Biochemist: The target is large ribosomal subunit protein uL5 from Prosthecochloris aestuarii: MTKKDEKGSNLDIPVSRLAESYKEKVVPALMERFQYKNIMMVPKLTKISINIGVGEAASEPKLLETAMQELAQITGQKPQIRKARKAISNFKLREGQPIGCRVTLRKKYMYEFLDRFVTLAVPRIRDFRGLSNTSFDGRGNYTLGIREQIIFPEIDIDKVPRIQGMDISFVTTARTDEEAFALLSELGMPFKKKNN

The starting design is a 94-residue minibinder: EEEELEKLIFVVFIYIYTAAYGGPEDDPDYRKILAMKLMAYVNELKEMKSEKAKELKEILEEFVERLRNIDDDDLKEIKKLYDEYLEKIAELAQ

Where do they meet?

Structural biologist: The binder's first helix lies against target Ile88, Phe91, Leu93 and Ile99. The following loop meets target Arg82 and Arg85, and helix 2 crosses the strands bearing target Ser49 and Ser169. Every structure and binding effect here is computed, not measured.

Biochemist: The starting design is our parent until something beats it. Its loop residue Gly22 only grazes target Arg82, Lys83, Arg85 and Ile99. Is G22V favourable?

Structural biologist: No, it is predicted to be unfavourable. No reliable pose emerges, but the loop may need glycine's flexibility.

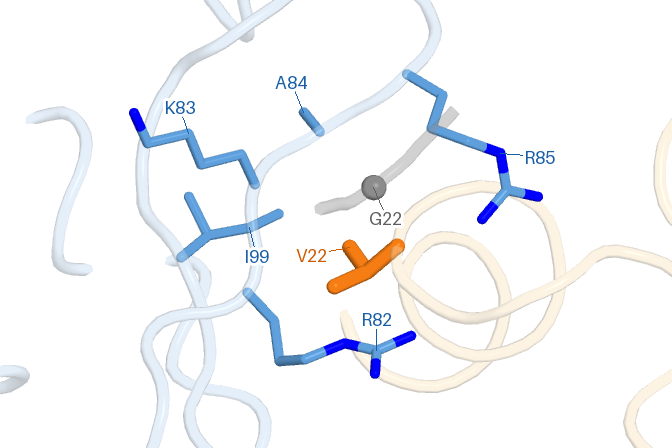
G22V, with the old side chain gray, the new one orange, and target Arg82, Lys83, Arg85 and Ile99 blue. The close-ups each come from a single predicted structure, whose polar contacts are dashed; the text counts only contacts that most of the models share.

Biochemist: Binder Tyr15, in helix 1, hydrogen-bonds to target Asp167, while Asn69 in helix 3 has no steady contact. Would Y15N+N69E bind less well than the parent?

Structural biologist: Yes, less well, by prediction. Its placement is uncertain, and neither substitution can be blamed alone.

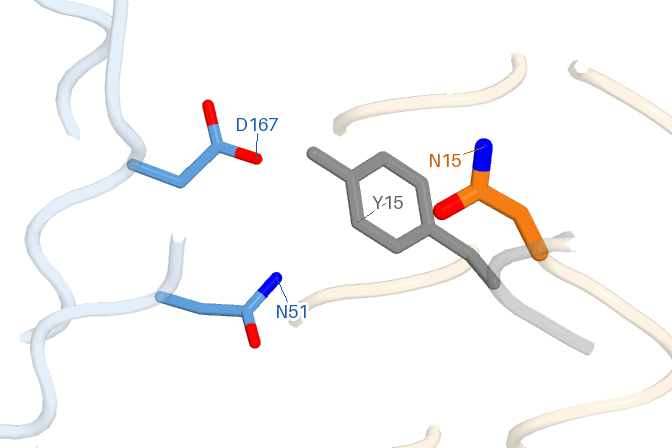
Y15N with target Asn51 and Asp167.

Biochemist: Categorise Y15H, which replaces that same partner of target Asp167: affinity-enhancing, reducing or neutral?

Structural biologist: Affinity-reducing, as computed, with no dependable pose. Histidine may be too short to reproduce tyrosine's hydrogen bond.

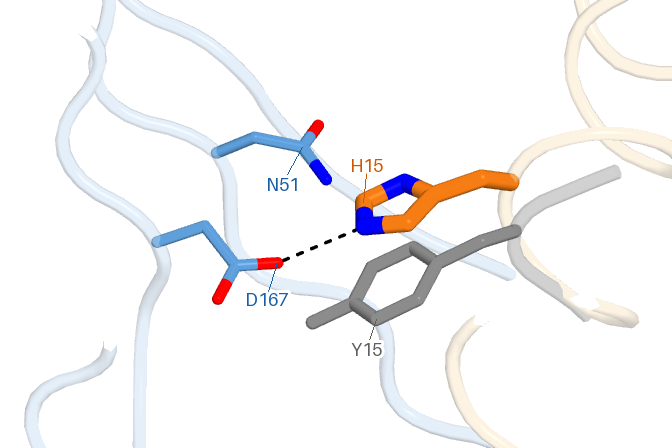
Y15H with target Asn51 and Asp167.

Biochemist: Consider A20Y+M36K. Binder Ala20's backbone, in helix 1, hydrogen-bonds to target Arg85, and Met36 in helix 2 rests against target Asp137, Asn141 and Ser169. Does the pair raise, lower or preserve binding?

Structural biologist: It lowers predicted binding. The pose is too uncertain to show whether the added bulk or the added charge matters.

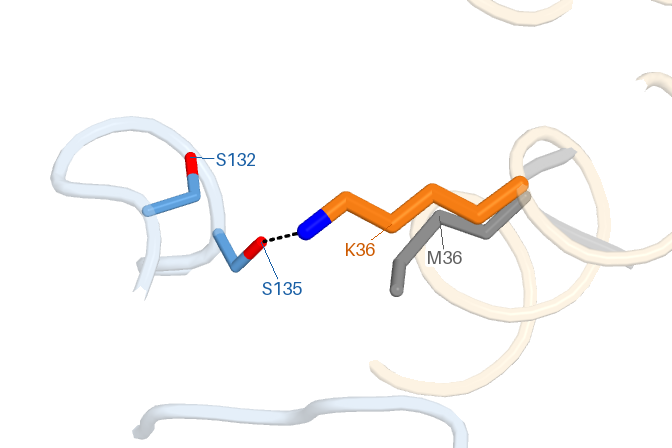
M36K with target Ser132 and Ser135, the parent overlaid on the new pose.

Biochemist: Is A20T, at that same backbone contact with target Arg85, a favourable change?

Structural biologist: Neither favourable nor harmful in the prediction, so the parent stays. There is no trustworthy pose to explain why.

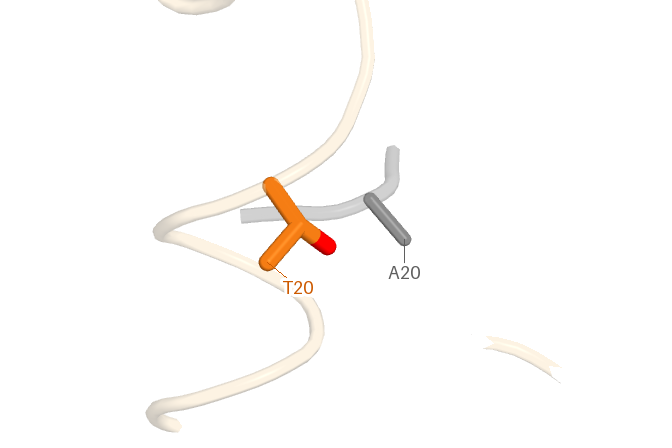
A20T, the parent overlaid on the new pose, with no target residue near enough to draw.

Biochemist: The backbone of binder loop residue Pro24 hydrogen-bonds to target Arg85, and Ile33 in helix 2 sits against target Ser49 and Ser169. Would P24E+I33Y bind less well?

Structural biologist: Yes, weaker binding is expected, and its position is unresolved. A looser loop or a crowded ring could be responsible.

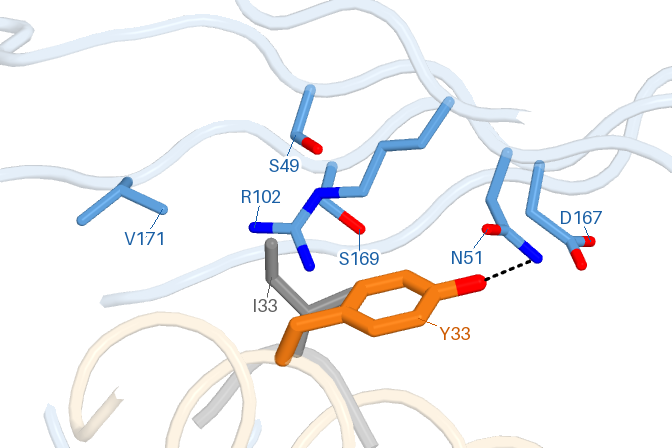
I33Y with target Ser49, Asn51, Asp167 and Ser169.

Biochemist: Binder Phe13, in helix 1, touches target Ile88 and Phe91. How would you categorise F13Y?

Structural biologist: Affinity-neutral in the model, and not kept. Tyrosine touches the same pair, suggesting that its hydroxyl adds little on this nonpolar patch.

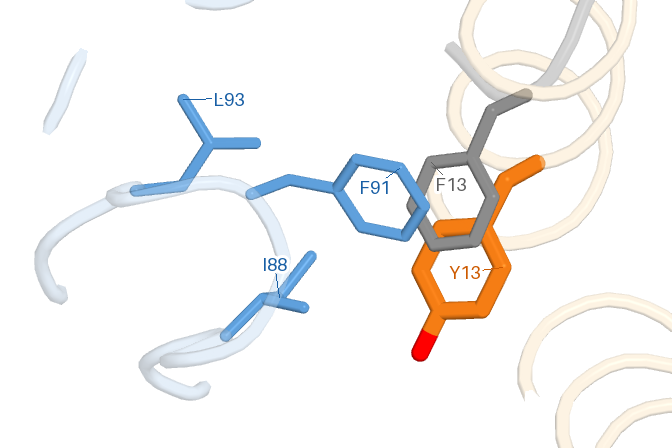
F13Y with target Ile88, Phe91 and Leu93.

Biochemist: Consider F13Y+M39W, which also replaces binder Met39, a helix 2 residue just brushing target Phe136. What happens to binding?

Structural biologist: Predicted binding rises, and this candidate becomes the parent. Binder Tyr13 keeps the ring contacts, while Trp39 lies against target Asp137 and hydrogen-bonds to its backbone. Since F13Y alone is neutral, the broad indole probably supplies the gain.

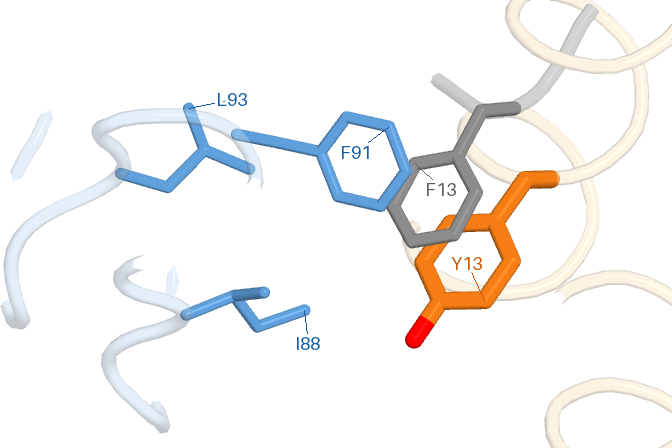
F13Y in the paired candidate, with target Ile88, Phe91 and Leu93.

Biochemist: Is it favourable to restore phenylalanine against target Ile88 and Phe91, with Y13F?

Structural biologist: Yes, slightly, by prediction, so the new parent carries only M39W. Both ring contacts persist, and binder Phe10 and Ile14 gain contacts with target Glu56 and Leu93, respectively. Binder Trp39 loses its hydrogen bond, so its value may lie mainly in packing.

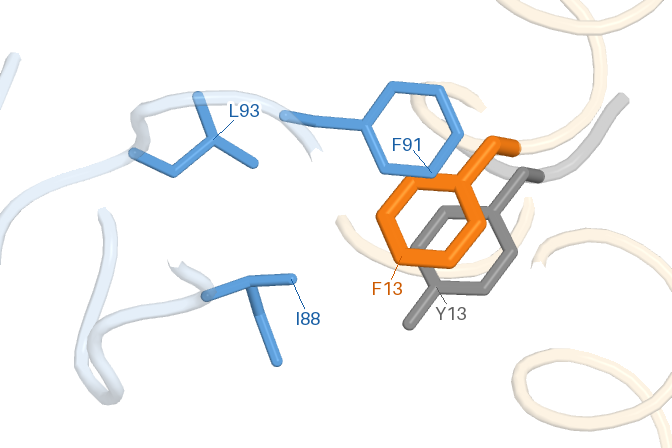
Y13F with target Ile88, Phe91 and Leu93.

Biochemist: Binder Lys37, in helix 2, touches target Thr143 and forms a salt bridge with target Asp167. Would K37I bind less well?

Structural biologist: No, it is predicted to bind far better, and becomes the parent. Isoleucine nestles against target Asn51 and Asp167. Binder Tyr15 now packs against both too, and hydrogen-bonds to that asparagine's backbone. Burying lysine's charge may cost more than the salt bridge repays, whereas isoleucine seems to help seat the tyrosine.

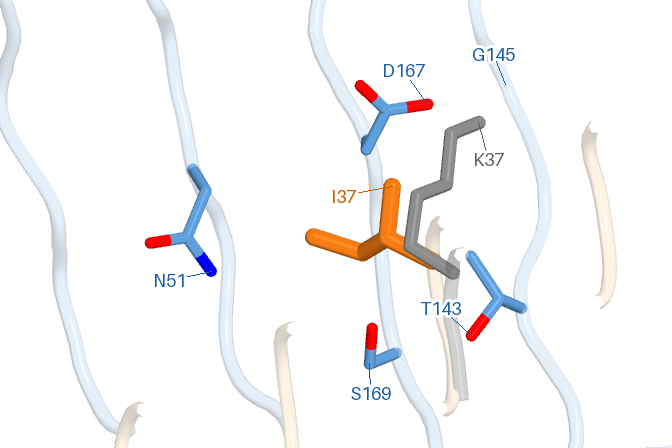
K37I with target Asn51, Thr143 and Asp167.

Biochemist: With binder Tyr15 now packed and hydrogen-bonded against target Asn51 and Asp167, categorise Y15N.

Structural biologist: Strongly affinity-reducing, as modelled. Asparagine hydrogen-bonds to both residues but loses the packing, which suggests that polar contacts cannot replace the ring.

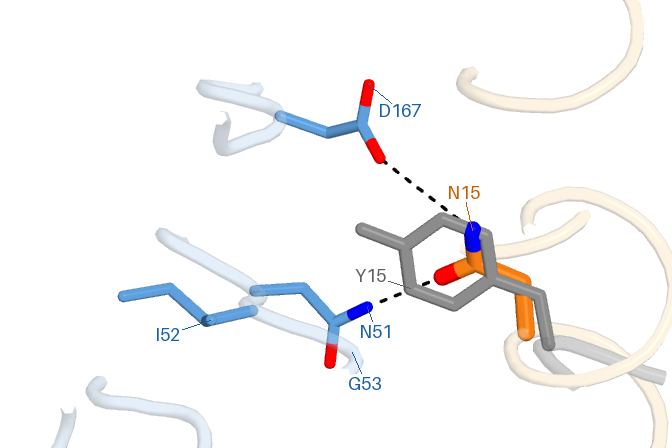
Y15N with target Asn51, Ile52, Gly53 and Asp167.

Biochemist: Consider D29E+A90E. Binder Asp29, in helix 2, forms salt bridges with target Lys47 and Arg102, and Ala90 in helix 4 touches target Asn90. Is binding raised, lowered or preserved?

Structural biologist: Preserved, by prediction, and the parent stays. Binder Glu29 pairs with target Lys47 and Arg106, while binder Glu90 adds a hydrogen bond to target Asn90. Such polar contacts may gain little over contact with water.

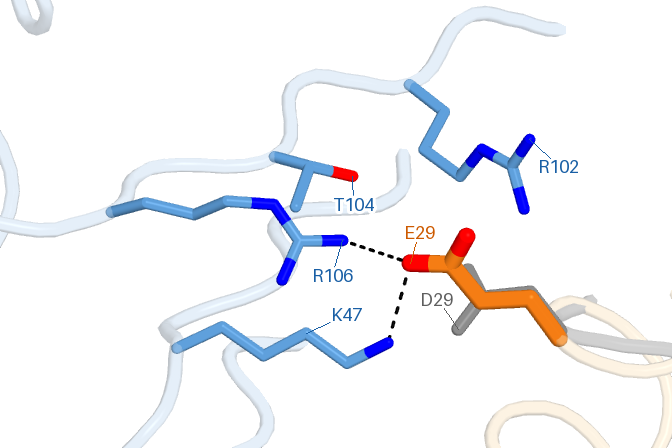
D29E with target Lys47, Arg102, Thr104 and Arg106.

Biochemist: Y15L puts leucine where the binder's tyrosine meets target Asn51 and Asp167. Is that favourable?

Structural biologist: No, it is computed to be unfavourable. Leucine only skims target Asn51 and makes neither hydrogen bond, so hydrophobicity alone seems insufficient.

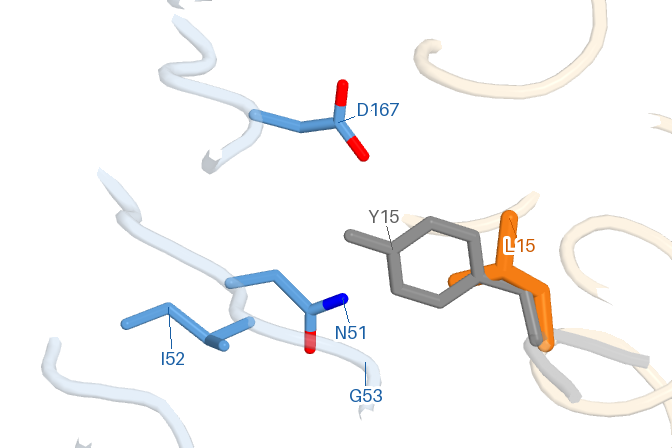
Y15L with target Asn51, Ile52, Gly53 and Asp167.

Biochemist: Binder Ala20 still holds target Arg85 through its backbone. Would A20G bind less well than the parent?

Structural biologist: Yes, less well in the model. Glycine makes only glancing contact with target Arg82 and Arg102, and both it and binder Tyr21 lose their backbone bonds to target Arg85. Extra flexibility may loosen this helix end.

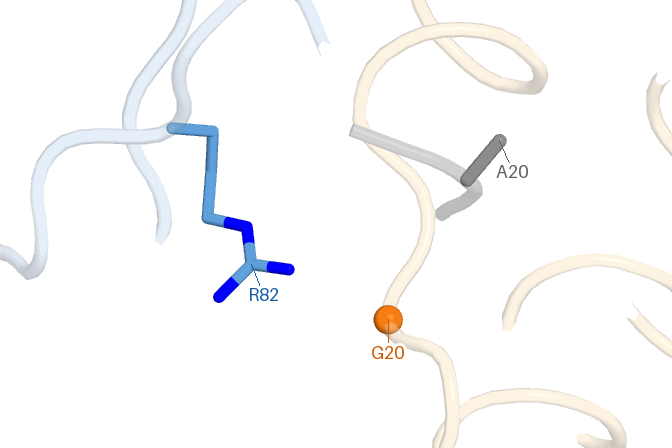
A20G with target Arg82, the parent overlaid on the new pose.

Biochemist: Categorise D29E alone, replacing the binder aspartate that bridges target Lys47 and Arg102.

Structural biologist: Affinity-neutral by prediction, and not adopted. Glutamate again keeps target Lys47 and trades Arg102 for Arg106, apparently an even exchange within this basic patch.

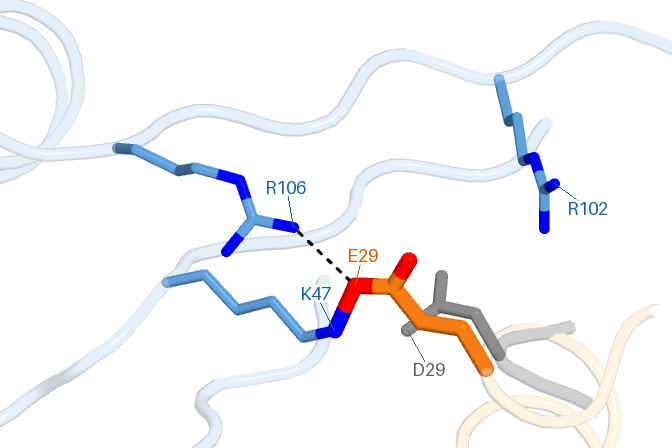
D29E with target Lys47, Arg102 and Arg106.

Biochemist: Consider I14A. Binder Ile14, in helix 1, lies against target Gly53, Gly55 and Leu93. Does binding rise, fall or hold?

Structural biologist: It is expected to fall. Alanine reaches only target Gly53, and binder Phe10 loses its contacts with target Gly55 and Glu56. Isoleucine probably fills space that the target's glycines leave open.

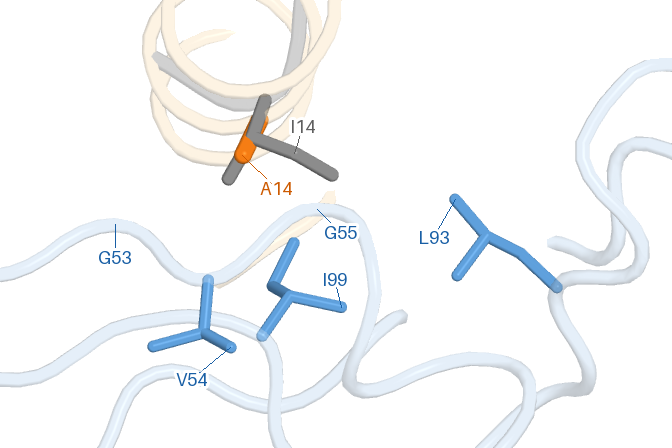
I14A with target Gly53, Val54, Gly55, Leu93 and Ile99.

Biochemist: Which candidate is best overall?

Structural biologist: The one carrying K37I+M39W, predicted to bind far better than the start, with a confidently modelled interface: EEEELEKLIFVVFIYIYTAAYGGPEDDPDYRKILAMILWAYVNELKEMKSEKAKELKEILEEFVERLRNIDDDDLKEIKKLYDEYLEKIAELAQ

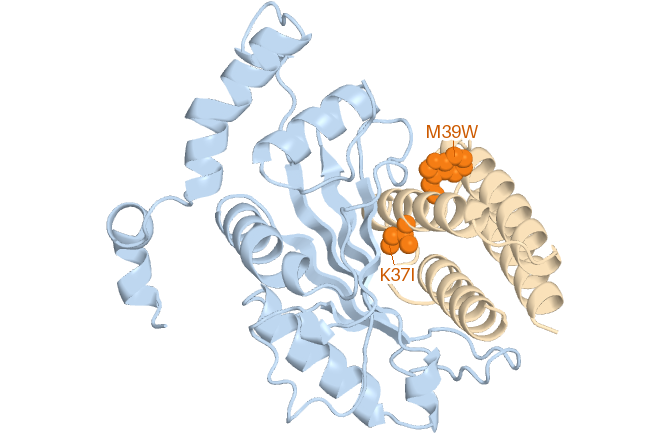
The final complex, with the target pale blue, the binder pale orange, and the K37I and M39W side chains as orange spheres.

Biochemist: So what does this target want from a binder?

Structural biologist: The predictions favour close packing over the target's strands. Binder position 37 does far better with isoleucine than lysine, even beside target Asp167. Position 15 favours tyrosine, which offers both a ring and hydrogen bonds to target Asn51 and Asp167, and position 39 favours tryptophan against target Asp137.

Along binder helix 1, they favour hydrophobic bulk at 14 and, narrowly, phenylalanine over tyrosine at 13, beside target Phe91. Either acidic side chain serves at binder position 29, facing target Lys47.

They argue against asparagine, histidine or leucine at binder position 15 and alanine at 14. They also disfavour glycine at 20 and valine at 22, in the turn whose backbone holds target Lys83 and Arg85.